# Minibinder variants against an Actinomycetota arsenate reductase

The target is arsenate reductase from Actinomycetota.

Target sequence: MDYVAVNYRKEPPDEATLRDILGKLEDEPTALVRRDALFKKLELTDADVSTVDQIVETILANKMIMQRPVVVVGDTAIIGRPKERIRELLGG

Starting minibinder: SFSEAGYKALLAEARRLAEKKKGRPLTPEELEDLEDLVYIAYLITGGEGVSPEDLADQNLESFLKIAKAMSEKPKSFPDVTIIVFDWTFRFRN

A model of the two together, with the target as the first chain:
């Protein structure tokens, strides 16, 4: 099986990748934006990250705000919170 | 099968080694990232071919070893992308 490992900080997801994830995500799109200290520092509100376009713009500008882990298998993507969702998707 | 005790044992050793290497406790964010990485690696490999040292080291060589170990396990799905910690893993069948 072929594999690639890249550093997220050096090669964060581009717009096409983010839109692909968001189109497959079983969570609400806005869940991809972390509600943490960075969200508060940027003075964001839920209204600022309610649409796919807003979410993509926010993550492209602030790569560390994206929620992790994210697992994509075929046409399905999940946020691995709680971690058991990862087990359910990967079949382990 | 997935063993919670096995996962927690692997995590505990990886955390110990990471904290030893850093000379300080992990921050909450660092610990959460390590928990995610260890969970996924353990889920896929059962711990086979993945050492606590590699999980703790957090450099390219160590992540390539983890990716290699995960790539060697049978999978029932064609392509997988995993974004965890500071790393993106892509597996292509």
């Amino acid at each position: 099986m072929d594999y690639v490992a890249v550093n997220y900080r050096k090669e964060p997801p581009d717009e096409a990748t983010l839109r692909d994830i968001l189109g497959k995500l079983e969570d609400e799109p806005t869940a991809l934006v972390r509600r943490d200290a960075l969200f508060k520092k940027l003075e964001l509100t839920d209204a600022d990250v309610s649409t796919v376009d807003q979410i993509v713009e926010t993550i492209l500008a602030n790569k560390m705000i994206m929620q992790r882990p994210v697992v994509v298998v075929g046409d399905t993507a999940i946020i691995g919170r709680p971690k058991e969702r990862i087990r359910e998707l990967l079949g382990g | 099968s997935f063993s919670e005790a096995g996962y927690k044992a692997l995590l505990a050793e990886a955390r110990r080694l990471a904290e030893k290497k850093k000379g300080r406790p992990l921050t909450p964010e660092e610990l959460e990232d390590l928990e995610d990485l260890v969970y996924i690696a353990y889920l896929i490999t059962g711990g086979e071919g993945v050492s606590p040292e590699d999980l703790a080291d957090q450099n390219l060589e160590s992540f390539l070893k983890i990716a290699k170990a995960m790539s060697e396990k049978p999978k029932s799905f064609p392509d997988v992308t995993i974004i965890v910690f500071d790393w993106t893993f892509r597996f292509r069948n």

All structures and outcomes here are computed rather than measured, so real binding may differ from what the model expects.

## The turn between the binder's strands

Trial 1 changes F to G at position 85 of the starting design, and predicted binding is stronger. In the turn joining the binder's two strands, F85 holds the target's R68 through a backbone hydrogen bond, while its ring has no steady partner on the target. G85 only grazes R68 in this structure, and the binder's K75 and F77 lose touch with the target's M1 and V73, respectively. These losses do not explain the gain, though glycine may let the turn bend with less strain. The variant becomes the baseline, the design on which further mutations are made.

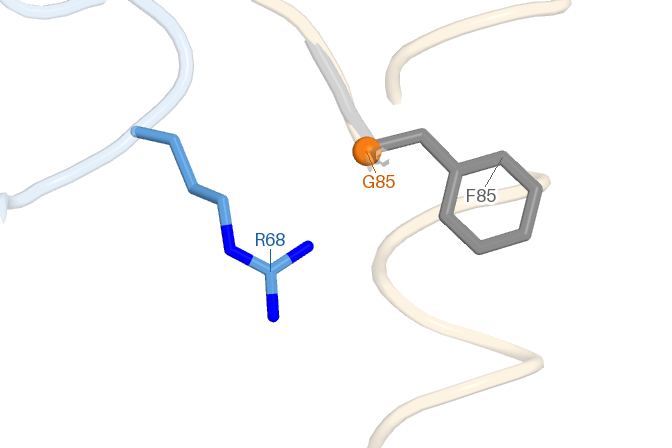
F to G at position 85 is shown beside the target's R68, with the old side chain gray, the new one orange and the target residue blue. Each close-up shows one of several predicted models, with close polar atoms joined by dashes; only those that persist from model to model count as bonds in the text.

## Helix 2 and the strand pairing

Trial 2 combines D to G at position 36, K to L at position 68, F to V at position 77 and R to V at position 92. Predicted affinity falls sharply. In the binder's helix 2, D36 rests against the target's P69 and forms salt bridges with its R81 and K83, all of which glycine gives up. The smaller valine at loop position 77 loses the target's L90, whereas L68 still meets the target's Y3 and V92 keeps a backbone bond to its D2. The lost salt bridges are a plausible cause, but no mutation is tested alone. The baseline stays.

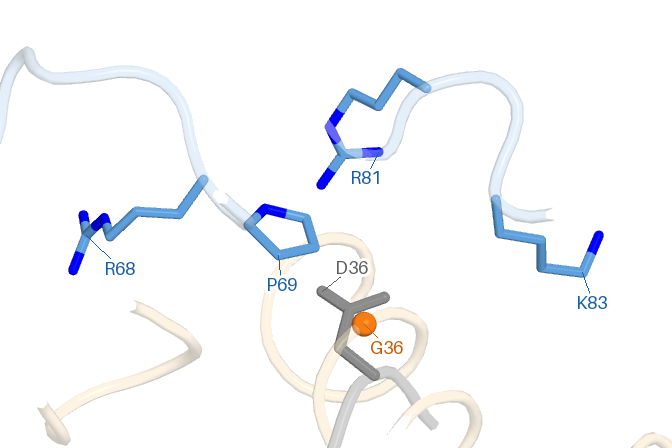
D to G at position 36 is shown with the target's R68, P69, R81 and K83.

In trial 3, R to K at position 90 leaves predicted binding about the same. This residue of the binder's strand 2 pairs with the target's V4 through a hydrogen bond between backbones, which lysine can make as well as arginine. The baseline keeps R90.

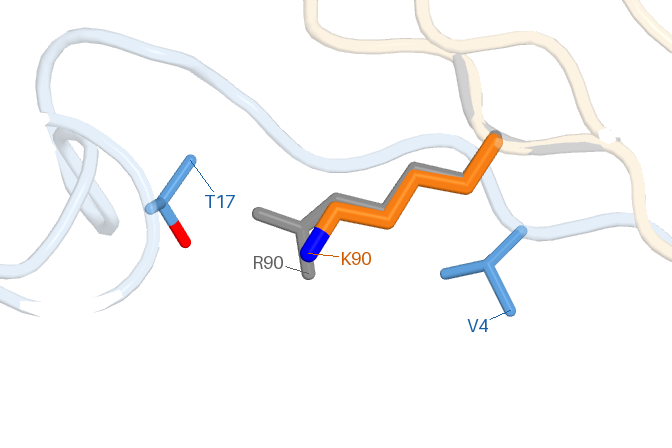
R to K at position 90 appears with the target's V4 and T17.

Trial 4 changes D to W at position 33, and the design is about as likely to bind as before, by the model. The aspartate, in helix 2, has no lasting contact with the target, while tryptophan reaches the target's M64. An added hydrophobic contact thus need not bring a predicted gain, and the mutation is set aside.

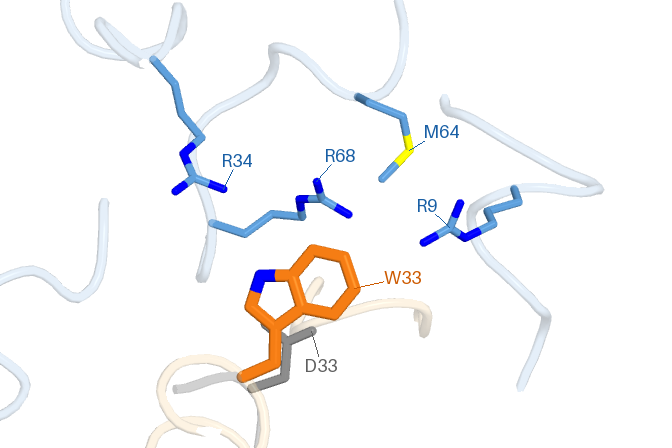
D to W at position 33 is drawn among the target's R9, R34, M64 and R68.

Trial 5, I to K at position 40, is predicted to diminish binding greatly. The isoleucine projects from helix 2 against the target's I86. With lysine, the model cannot place the binder reliably, so there are no new contacts to read. The likely trouble is a charge forced into a nonpolar spot, where it would shed water without finding a partner. I40 remains.

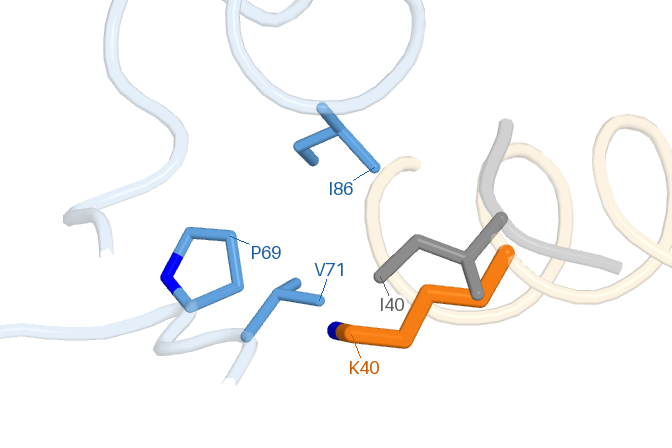
I to K at position 40, with the variant laid onto the baseline's pose, is shown near the target's P69, V71 and I86.

## The hairpin and its flanking helices

Trial 6 brings together P to K at position 78, D to P at position 79, I to F at position 83 and T to V at position 88. The variant is predicted to bind better. The two loop positions keep their roles, with 78 against the target's V73 and G74, and 79 bonded to the backbone of G74.

In the binder's strand 1, F83 retains isoleucine's contacts with the target's Y8 and M66 and the backbone bond to its V70, and adds packing against its I21 and V70. In strand 2, V88 stays paired with the target's V6 and also touches its Y8. Fuller nonpolar packing may explain the gain, although the trial singles out no mutation. All four enter the baseline.

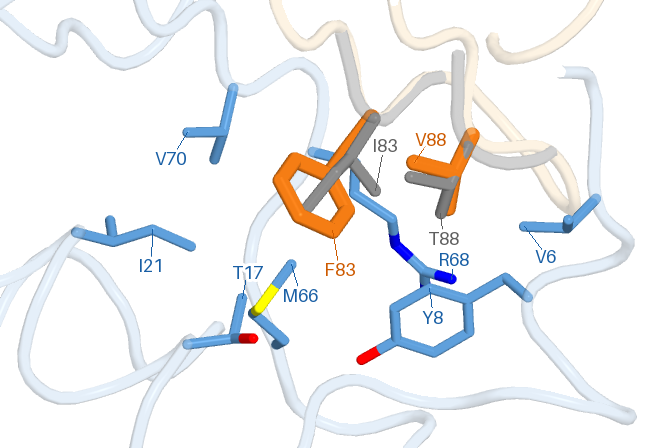
I to F at position 83 and T to V at position 88 are shown with target residues including V6, Y8, I21, M66 and V70.

Trial 7 reverses one of them, F to I at position 83, and predicted affinity holds about level. Isoleucine loses the target's I21 and M66 but touches its Y8, R68 and V70, and the binder's neighboring T81 and V84 regain packing lost in trial 6. Either hydrophobic side chain seems to serve, so the ring is probably not essential to the previous gain. The baseline retains F83.

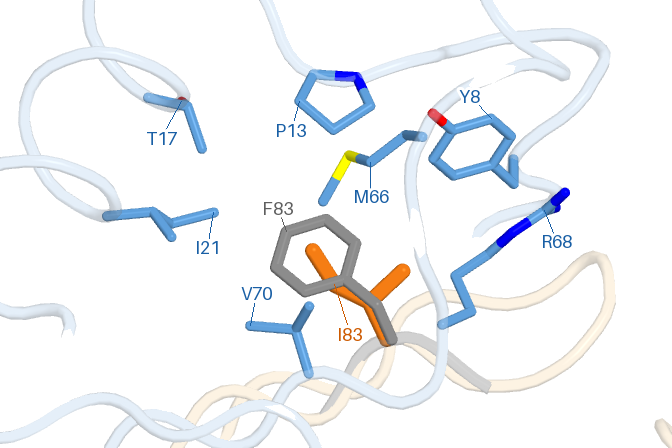
F to I at position 83 is seen among target residues including Y8, I21, M66, R68 and V70.

Trial 8 changes F to E at position 2, Y to Q at position 39, S to W at position 71 and N to I at position 93. By the model, this design is far less likely to bind. On helix 2, Y39 lies across the target's K83 and I86, while glutamine reaches only K83. On helix 4, the small S71 fits against the target's M1 and Y3, while tryptophan finds no stable contact, perhaps for lack of room. Binder positions 2 and 93 have only faint contacts to lose, which suggests that the helix mutations matter more. None is kept.

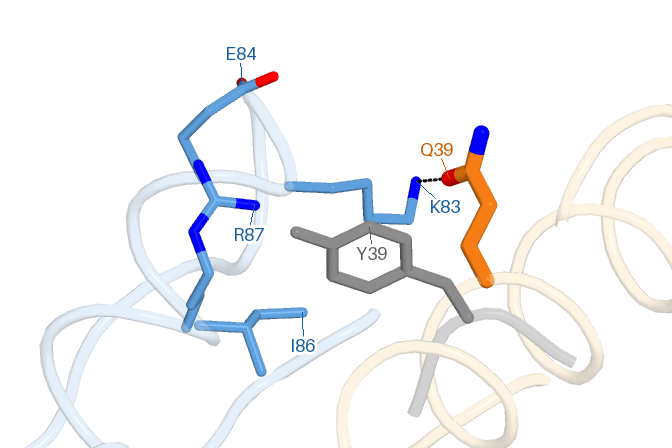
Y to Q at position 39 is shown with the target's K83, E84, I86 and R87.

Trial 9 joins P to D at position 79, D to N at position 86, W to S at position 87 and R to K at position 90, with little effect on predicted binding. N86 trades a salt bridge with the target's R9 for a hydrogen bond, S87 gives up tryptophan's packing against the target's V6 and N7, and D79 loses the backbone bond to the target's G74. Yet binder positions 86 and 90 remain paired with the target's backbone, and the binder's I40, L60 and L64 gain nonpolar contacts, which may offset the losses. The baseline is unchanged.

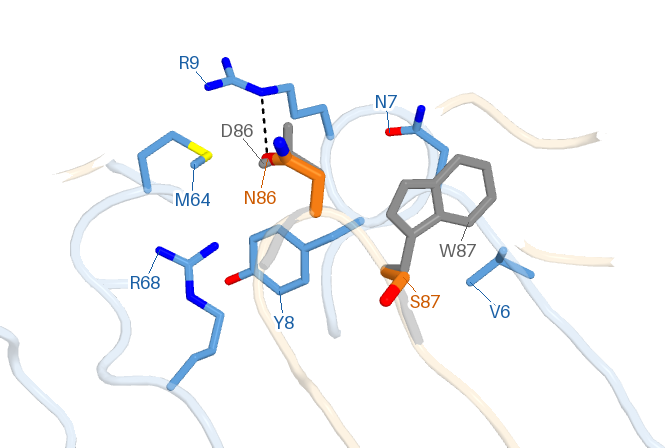
D to N at position 86 and W to S at position 87 appear with target residues including V6, N7, Y8 and R9.

Trial 10 introduces F to L at position 2, L to V at position 64, A to L at position 67 and F to N at position 83. Predicted binding is much weaker. N83 still bonds to and touches the target's V70 but loses its Y8, I21 and M66. On helix 4, V64 withdraws from the target's Y3 as L67 spreads over its Y3, V4 and A5, and binder position 2 loses only a glancing contact. A polar amide in a site that accepts phenylalanine or isoleucine is a likely cause, though the other mutations may contribute. The variant is dropped.

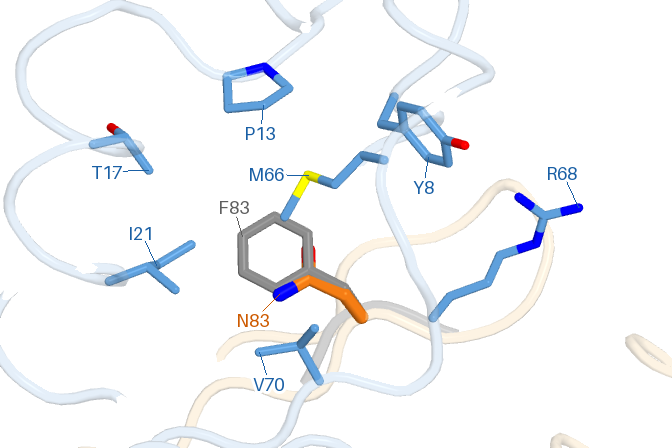
F to N at position 83 is drawn with target residues including Y8, I21, M66 and V70.

## Charged side chains on strand 2 and helix 2

Trial 11 tries R to K at position 90 on the present baseline, and predicted affinity scarcely moves. Both residues make the backbone bond to the target's V4, so the strand pairing again appears indifferent to the exchange. R90 stays.

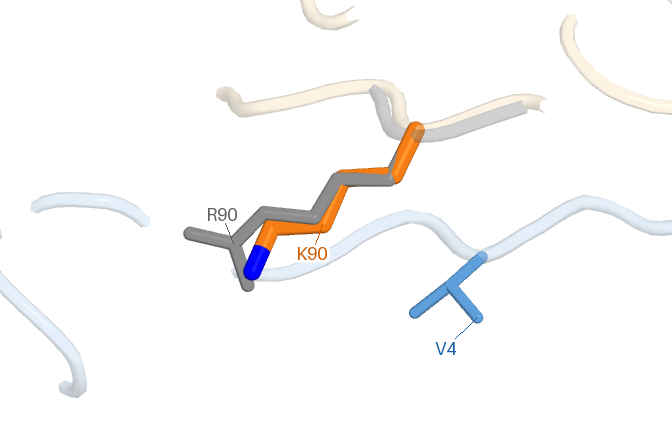
R to K at position 90 is shown beside the target's V4.

With D to E at position 36, trial 12 is predicted to bind about as well as the baseline. The longer glutamate keeps the contact with the target's P69 and the salt bridge to its R81, but lies against its K83 without bridging to it. The binder's nearby E32 also loses a salt bridge to the target's R34. This basic patch seems to accept either acid, even with the pairings rearranged. The baseline keeps D36.

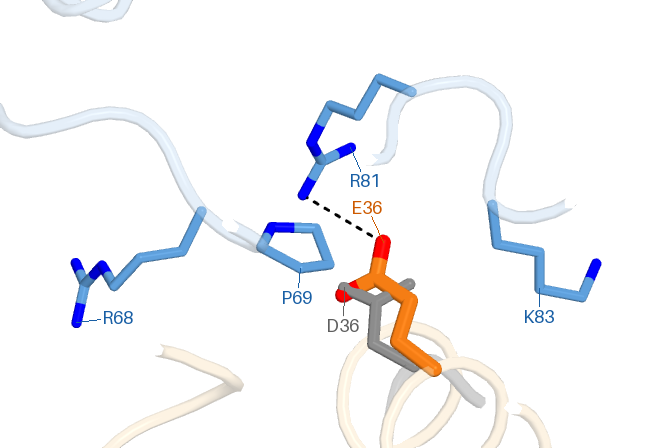
D to E at position 36 appears with the target's R68, P69, R81 and K83.

## Loops and edges of the interface

Trial 13, P to L at position 74, is predicted to boost binding. In the loop after helix 4, proline only brushes the target's M1, whereas leucine settles against it, a good match for methionine's flexible, nonpolar side chain. Farther away, the binder's Y39 gains a hydrogen bond to the target's R87, and the binder's I40 and V84 meet the target's P69. The benefit may come from local packing, or from a freer loop that lets the whole binder seat more closely. L74 joins the baseline.

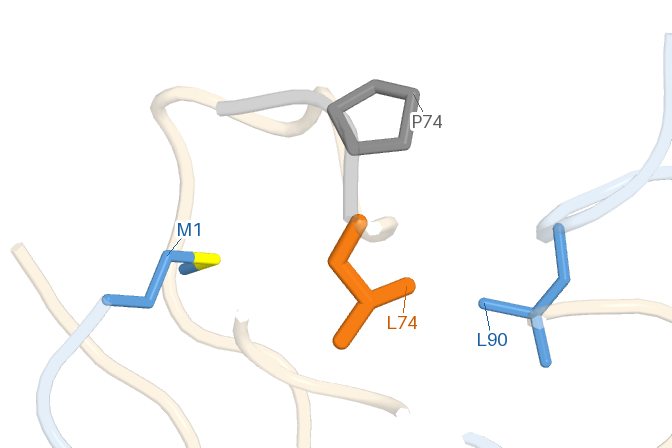
P to L at position 74 is shown with the target's M1 and L90.

Trial 14 returns to R to K at position 90, and predicted binding is essentially unchanged. In this baseline arginine also leans against the target's V4. Lysine loses that contact but preserves the backbone bond, which appears to be the more important feature. The mutation is not adopted.

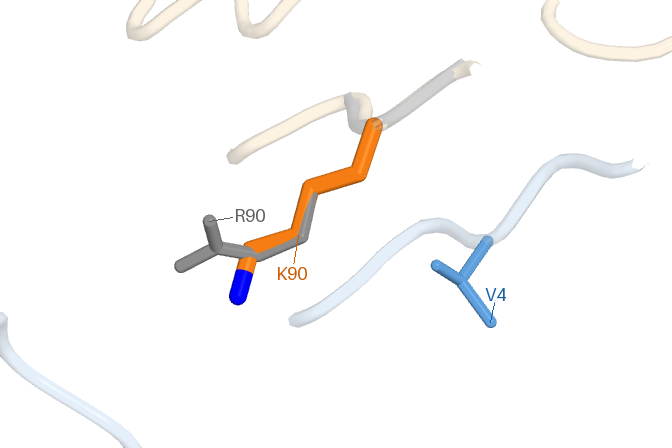
R to K at position 90 is drawn next to the target's V4.

In trial 15, L to F at position 74 makes the design no more or less likely to bind, by the model. Phenylalanine covers the target's M1 as leucine does, and the binder's K78 and P79 add contacts with the target's V73 and G74, respectively. Leucine seems to supply enough nonpolar surface already, and it stays.

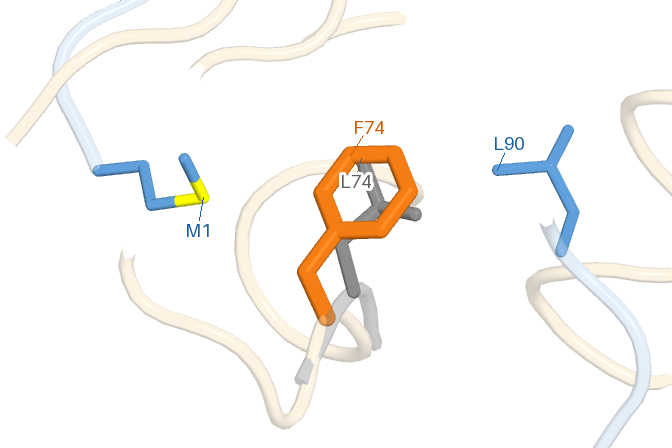
L to F at position 74 appears with the target's M1 and L90.

Trial 16 isolates D to N at position 86, and predicted affinity stays about where it is. As in trial 9, this turn residue keeps its backbone bond to the target's Y8 and replaces the salt bridge to the target's R9 with a hydrogen bond. A neutral polar partner apparently suffices for that arginine. The baseline retains D86.

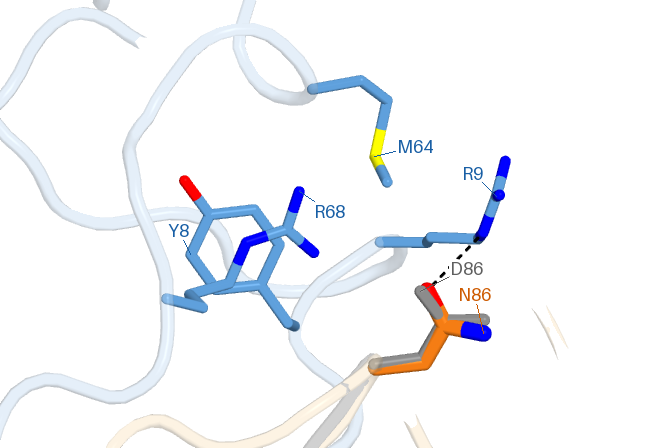
D to N at position 86 is shown among the target's Y8, R9, M64 and R68.

Trial 17 changes F to Y at position 2, with no clear shift in predicted binding. Near the binder's N terminus, either ring rests against the target's R87, and the added hydroxyl makes no new bond to the target. F2 is kept.

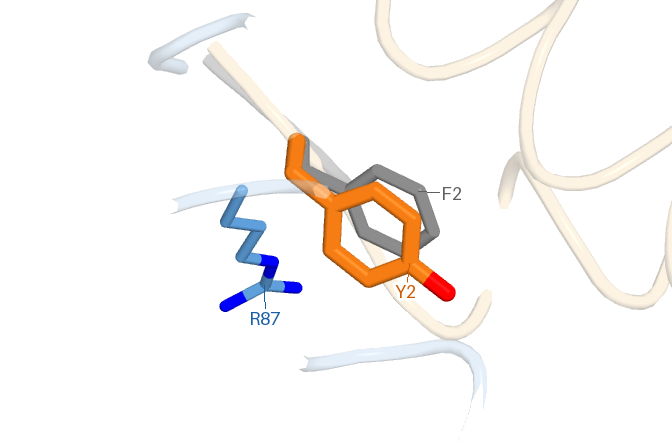
F to Y at position 2 is seen beside the target's R87.

## The whole interface

The best design overall is the variant from trial 13. It carries F to G at position 85, P to K at position 78, D to P at position 79, I to F at position 83, T to V at position 88 and P to L at position 74. It is predicted to bind far better than the starting design, and the model is confident of its interface.

Final sequence: SFSEAGYKALLAEARRLAEKKKGRPLTPEELEDLEDLVYIAYLITGGEGVSPEDLADQNLESFLKIAKAMSEKLKSFKPVTIFVGDWVFRFRN

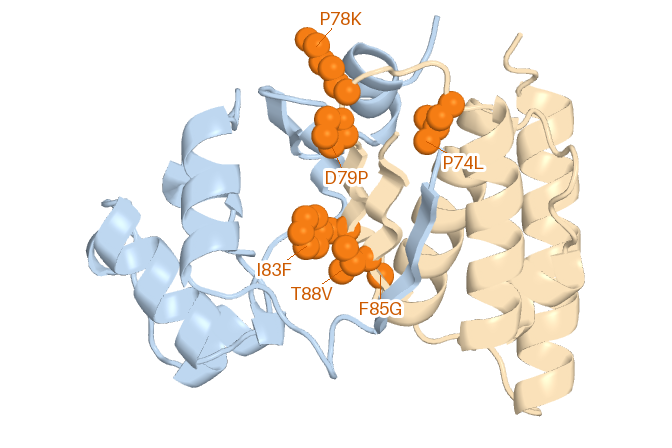
The final complex is shown with the target pale blue, the binder pale orange and the side chains that differ from the start as orange spheres.

The predictions favor a binder whose hairpin pairs with the target's backbone, strand 1 along the target's V70 and V72, and strand 2 and the turn along its D2 to Y8. Within that hairpin they favor a sizable hydrophobic residue, phenylalanine or isoleucine, at position 83, and glycine over phenylalanine at 85. Binder positions 86 and 90 tolerate conservative exchanges that preserve the backbone bonds. K78, P79 and V88 have support only as part of a group.

Around the hairpin, the model prefers isoleucine at binder position 40 against the target's I86, and leucine or phenylalanine at 74 against the target's M1. The favored designs also keep an acid at 36 facing the target's R81 and K83, tyrosine at 39 and a small residue at 71. The clearest thing to avoid is lysine at 40. Glycine at 36, glutamine at 39, tryptophan at 71 and asparagine at 83 are also suspect, though each accompanies a large predicted loss only alongside other mutations.